Substitutions in a minibinder against a formaldehyde-activating enzyme

The binder covered a surface of strands and neighboring loops on the glutathione-dependent formaldehyde-activating enzyme from Alphaproteobacteria. All structures and binding outcomes described here were predicted from models, and none was measured.

Target sequence: MTETLTKTHRGGCLCGAVRYTVEGPPAIVAQCHCEACQKWSGTGHTISATFAAADLSLQGETAEFRYMSENGNEVTRLFCPRCGSPLLGRNTGLVGYLTIPLGTMDDVPDWRPQVAVFTRNRKHWDGLPAEAARFEAQPAWRPAKDG

Starting binder sequence: MKKKKKSSEESEELDREIERAFRKLEELIEYLRSIGGGGGSDEDVRKFRILLAFLYFLYYSKNFSIKDLKTLLKFLEKIIEKVKKKIEEAKKKQ

Co-folded model of the target and the binder:
Amino acid sequence: MTETLTKTHRGGCLCGAVRYTVEGPPAIVAQCHCEACQKWSGTGHTISATFAAADLSLQGETAEFRYMSENGNEVTRLFCPRCGSPLLGRNTGLVGYLTIPLGTMDDVPDWRPQVAVFTRNRKHWDGLPAEAARFEAQPAWRPAKDG
Amino acid sequence: MKKKKKSSEESEELDREIERAFRKLEELIEYLRSIGGGGGSDEDVRKFRILLAFLYFLYYSKNFSIKDLKTLLKFLEKIIEKVKKKIEEAKKKQ
């Protein structure tokens, strides 16, 4: 019975004007240290869970900010226009999926980051998850362009 | 200053292993879909496909070092084992 329990999770912004529900466990939980994620979260990283967009229901009005990532993908960040809380992310490199910062969820099961990316950008005061696969995302010297 | 551990031969071998792991994962997910009868199995397939898309995104859009490639390979193998477990569970429900 425990593994087939209802998997509806709820969350929202600080002021309560925007609320969401999302079904099931996420496909992945990722910790990201890129500069965009640092500015989005206001700290050294994000920890976000990825869900199919069809699994999410949103109540309330959000504002959007869109920008182009280093990879040429359009990133859309949704936030509460009343209180500023970050709520959702979309990326044209992953069409049909949404990311949700874990800090906006009311209750989070024992979900932990499975990957940490852009760890080369980690601030000296910030930590890494103990058991996640770590990707530095190192660039130009990588031998793969040799073959 | 960075040290090269080995020639481009090691990098090519890792890329081949990663591509094999991606192919195996795709095959296992499709097999899970083919033996599934709806419900939980369909949800598992959908979530694994999202994970696969995410891992492809990581591999092709991040400039991974040899160390990062080894990390990705280990992570792919963990996911392969999770899919195999779900396949076993789906077979018991047939």

The binder's second helix lay across target Pro25, Ile28, Tyr97 and Val115, while the following loop and third helix met the stretch from target Ala133 to Pro139. Each variant was built on the baseline, the best design up to that point, and compared with it.

Changing phenylalanine 75 to asparagine, in the binder's third helix, had a strongly negative predicted effect. The ring had rested against target Ile28, Gln114 and Val115, and without it the binder could not be placed reliably. A small polar amide probably covers this largely nonpolar patch poorly.

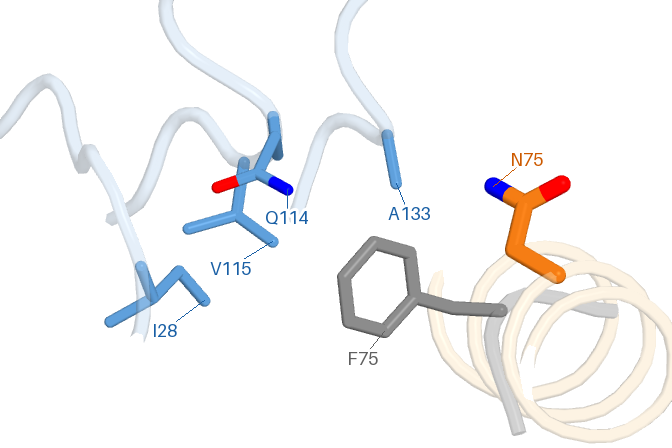
Phenylalanine 75 to asparagine, overlaid on the baseline pose near target Ile28, Gln114 and Val115, with the old side chain gray, the new one orange and target residues blue. Each close-up shows one of several predicted models, with close polar atoms joined by dashes; the discussion ignores those that don't recur across predictions.

With phenylalanine 75 to lysine, the design ranked far lower. Again no dependable binding arrangement emerged. Lysine is longer than asparagine, but its flexible chain and charged tip were apparently no replacement for a flat hydrophobic ring.

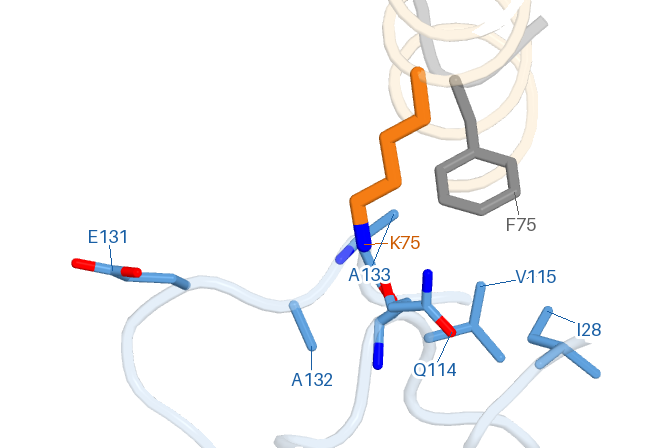
Phenylalanine 75 to lysine, overlaid on the baseline pose near target Ile28, Gln114 and Val115.

Phenylalanine 64 to glutamate and serine 65 to tyrosine, both in the binder's loop, were together predicted to impair binding severely. Phe64 had leaned on target Phe135, and Ser65 on target Gln138. The variant's position was uncertain, and either the lost aromatic contact or the added bulk could have been responsible.

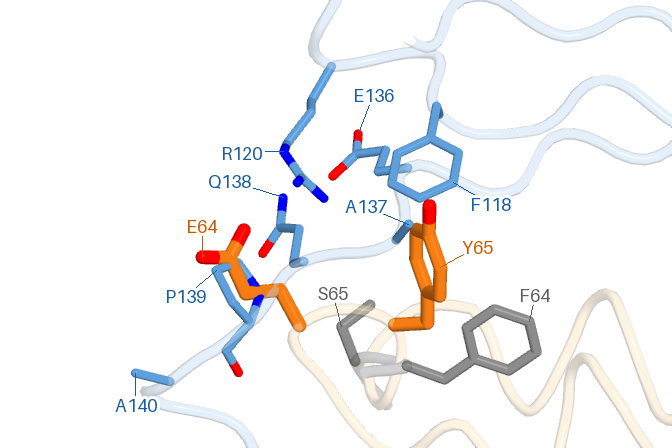
Phenylalanine 64 to glutamate and serine 65 to tyrosine, overlaid on the baseline pose beside target Glu136 through Ala140.

The modelled interface improved with glutamate 43 to tyrosine, in the second helix. Glutamate had made no lasting contact, whereas tyrosine lay against target Gly24 and Pro25, and binder Leu58 also reached target Val117. Aromatic rings pair well with proline, which may explain the gain. This variant became the baseline.

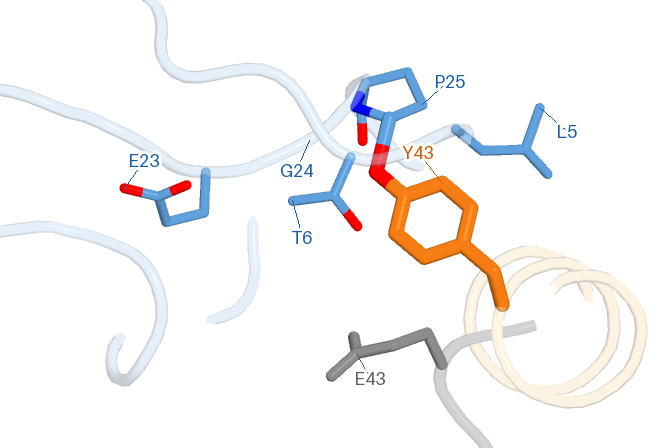
Glutamate 43 to tyrosine, beside target Gly24 and Pro25.

Further along that helix, phenylalanine 57 to glutamine left the ranking essentially unchanged. Phenylalanine had contacted target Asn91, Gly93 and Leu94, while glutamine only grazed Asn73, Asn91 and Gly93. This partly polar site seemed to tolerate an amide, but the substitution was not kept.

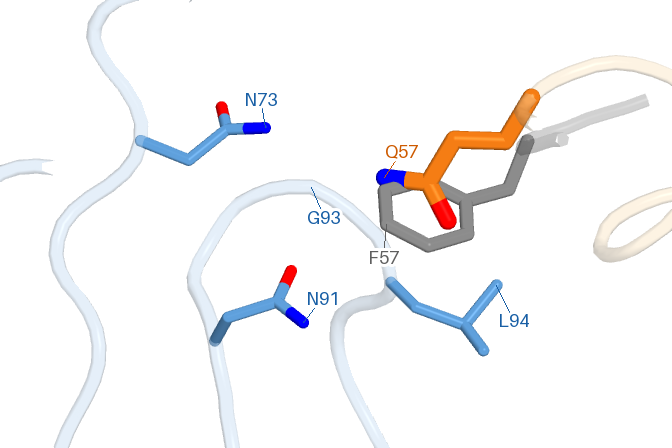
Phenylalanine 57 to glutamine, near target Asn73, Asn91, Gly93 and Leu94.

The variant with leucine 72 to isoleucine, in the third helix, was predicted to bind worse. Both side chains touched target Phe135, so the contacts did not explain the loss. Isoleucine branches closer to the backbone and may have fitted the helix less comfortably.

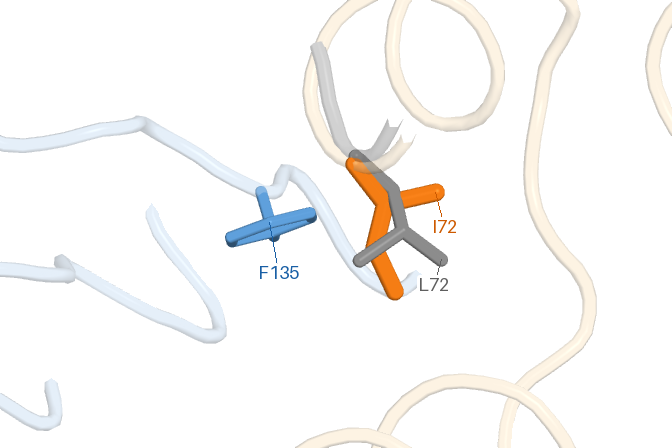
Leucine 72 to isoleucine, next to target Phe135.

Combining serine 8 to tyrosine with phenylalanine 57 to tyrosine had a neutral predicted effect. Position 8, in the first helix, engaged the target in neither form. Tyr57 hydrogen-bonded to target Asn91 and retained Gly93 but gave up Leu94, perhaps an even trade. The baseline stood.

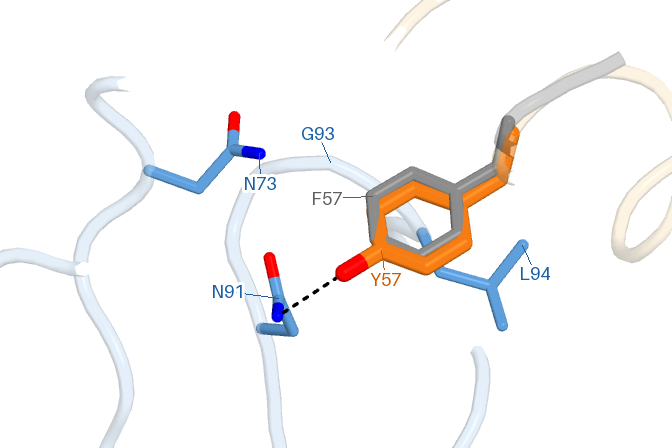
Phenylalanine 57 to tyrosine, near target Asn91, Gly93 and Leu94.

After phenylalanine 57 to lysine, the modelled interface deteriorated. Lysine kept only target Leu94, and the binder shifted, separating its Phe54, Leu58 and Lys62 from target Val115, Val117 and Phe118, respectively. Losing touch with target Asn91 and Gly93 may have unsettled the whole helix.

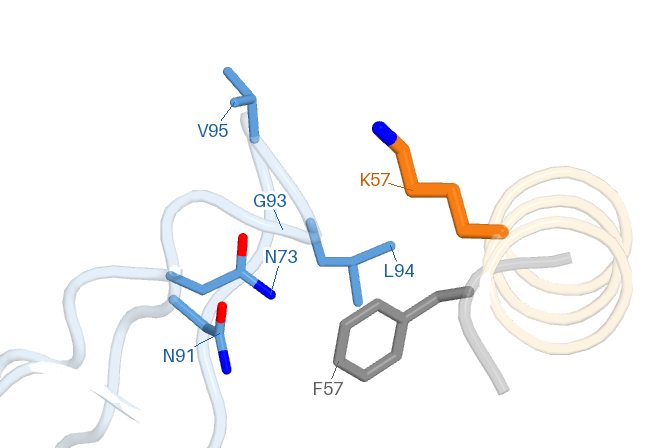
Phenylalanine 57 to lysine, near target Asn91, Gly93 and Leu94.

The pairing of phenylalanine 54 to valine and phenylalanine 57 to threonine ranked lower. Phe54 had covered target Ile28 and Val115, but valine merely brushed Leu94, and Thr57 found no stable partner. Both replacements were probably too short, though their effects could not be separated.

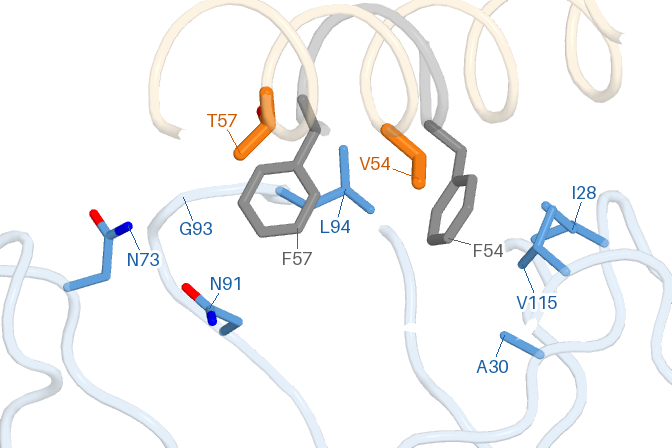
Phenylalanine 54 to valine and phenylalanine 57 to threonine, with target Ile28, Asn91, Leu94 and Val115.

Isoleucine 50 to arginine, in the second helix, was predicted to improve binding. Isoleucine had touched target Ala27, Ala52 and Tyr97. Arginine kept Ala27 and Tyr97, hydrogen-bonded to the backbone of target Pro25, and took over the salt bridge to target Asp55 from binder Arg46, which now lay against Pro25. A long carbon stem with a charged tip seemed to suit a nonpolar patch bordered by an acid. Arg50 joined Tyr43 in the baseline.

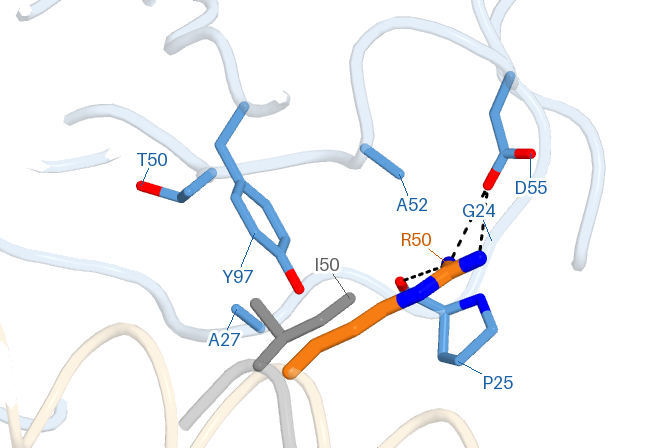
Isoleucine 50 to arginine, among target Pro25, Ala27, Asp55 and Tyr97.

For phenylalanine 57 to tyrosine together with lysine 62 to glutamine, the predicted effect was positive. Tyr57 hydrogen-bonded to target Asn91, this time retaining both Gly93 and Leu94. In the loop, Lys62 no longer had a regular partner, whereas Gln62 met target Phe118, and binder Asn63 gained a hydrogen bond to the backbone of target Pro139. Tyr57 had earlier appeared in a neutral pair on a different baseline, so neither substitution could take sole credit. Both were carried forward.

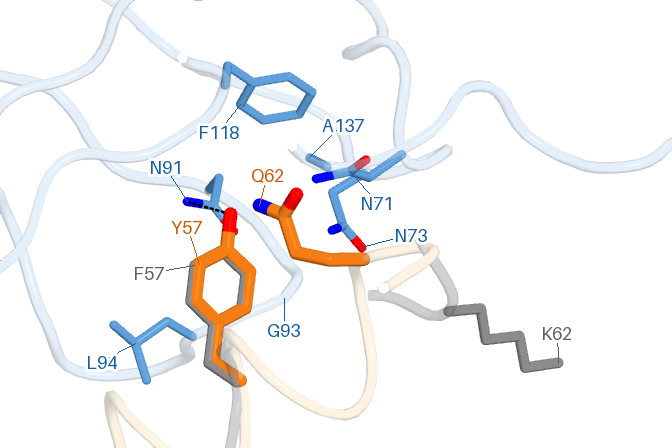
Phenylalanine 57 to tyrosine and lysine 62 to glutamine, with target Asn91, Gly93, Leu94 and Phe118.

A change of tyrosine 57 to leucine made the modelled interface deteriorate sharply. Leucine lost target Asn91 and Gly93 and settled against Leu94 and Tyr97. The binder moved, pulling its Arg50 and Ala53 off target Tyr97 and its Phe54 off target Val115. As with lysine, reach toward Asn91 and Gly93 seemed to matter more than hydrophobic contact with Leu94.

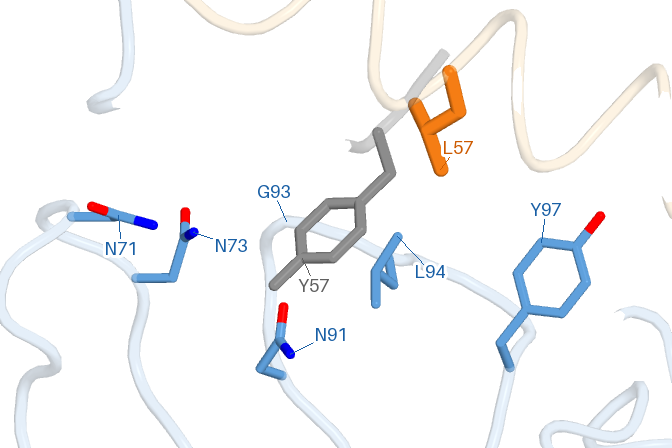
Tyrosine 57 to leucine, near target Asn91, Gly93, Leu94 and Tyr97.

Aspartate 42 to glutamate, in the second helix, made no appreciable difference to predicted binding. Neither acid held a contact with the target, so the extra length had little to offer, and Asp42 remained.

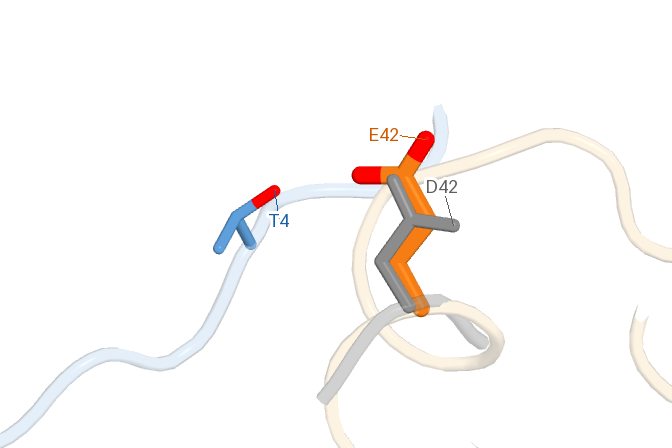
Aspartate 42 to glutamate, with target Thr4.

The ranking held steady with threonine 71 to valine, in the third helix. These similarly shaped residues both sat against target Ala133 and Phe135, suggesting that the hydroxyl mattered little. Thr71 was retained.

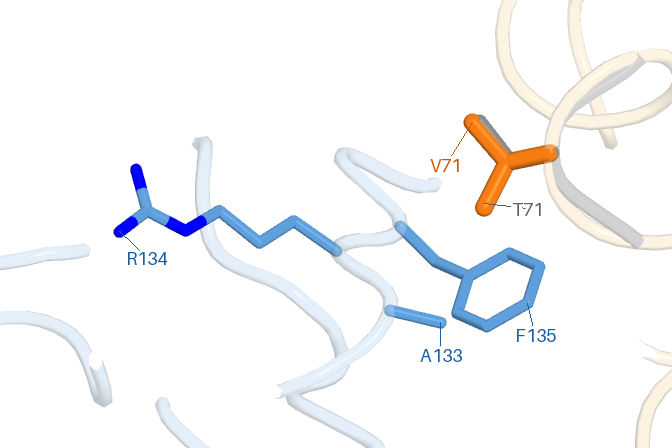
Threonine 71 to valine, beside target Ala133 and Phe135.

When arginine 50 to tryptophan accompanied threonine 71 to valine, the design was predicted to bind far worse. Val71 alone had been neutral, which pointed to the tryptophan. It touched target Ala27, Ile28, Thr50 and Tyr97 but lost the hydrogen bond to Pro25 and the salt bridge to Asp55, which returned to binder Arg46. Binder Asn63 also lost its backbone hydrogen bond with target Gln138. Isoleucine had managed without arginine's polar bonds, so the bulky ring probably disturbed the fit as well.

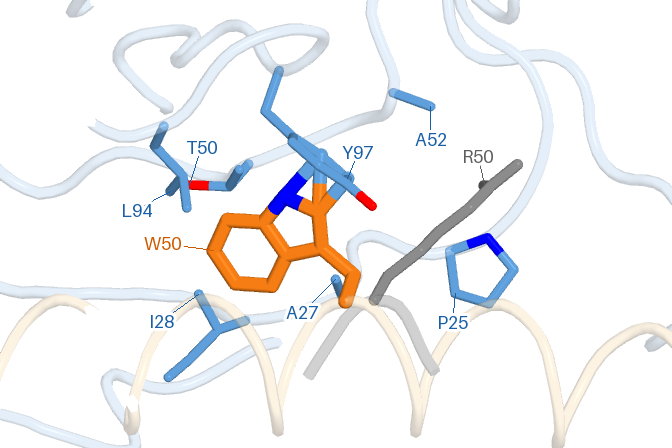
Arginine 50 to tryptophan, among target Ala27, Ile28, Thr50 and Tyr97.

Glycine 40 to valine and leucine 51 to arginine, both in the second helix, together ranked about level with the baseline. Position 40 stayed peripheral, skimming target Thr2 and Glu3 instead of Leu5. Arg51 preserved leucine's contact with target Ile28 and added a hydrogen bond to the backbone of target Ala27, without evident benefit. Neither was adopted.

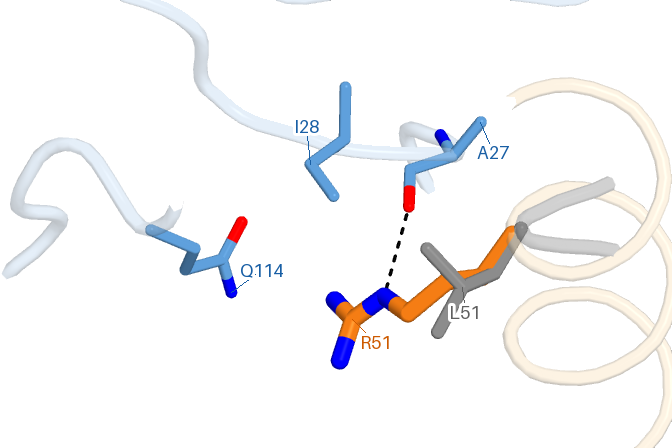
Leucine 51 to arginine, near target Ala27 and Ile28.

The best design overall carried glutamate 43 to tyrosine, isoleucine 50 to arginine, phenylalanine 57 to tyrosine and lysine 62 to glutamine. It ranked far higher than the starting binder, and its interface was modelled with confidence.

Final binder sequence: MKKKKKSSEESEELDREIERAFRKLEELIEYLRSIGGGGGSDYDVRKFRRLLAFLYYLYYSQNFSIKDLKTLLKFLEKIIEKVKKKIEEAKKKQ

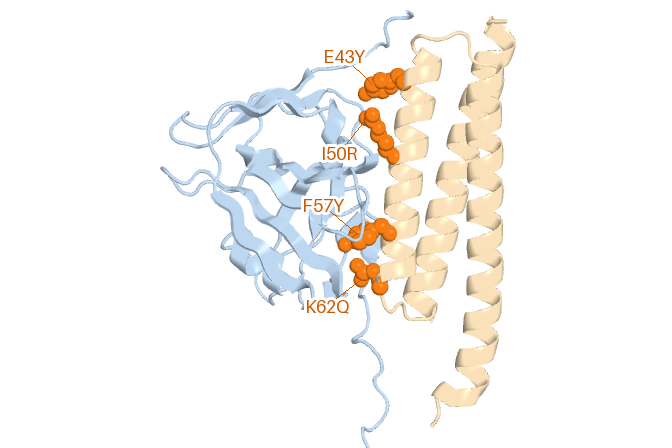
The final complex, with the target pale blue, the binder pale orange and side chains that differ from the start as orange spheres.

For this target, the predictions favored a hydrophobic center: binder Phe75 against target Val115, Leu72 against target Phe135, and probably Phe54 and Phe64, which were changed only in pairs. Around it, they favored side chains that combine nonpolar contact with polar groups: Tyr43 beside target Pro25, Arg50 reaching target Asp55, and Tyr57 at target Asn91 together with Gln62 at target Phe118. They argued against asparagine or lysine at binder position 75, isoleucine at 72, tryptophan at 50, and residues at 57 that lose contact with target Asn91 and Gly93. An added hydrogen bond did not always raise the ranking, and the variants that shifted the binder were predicted to bind worse.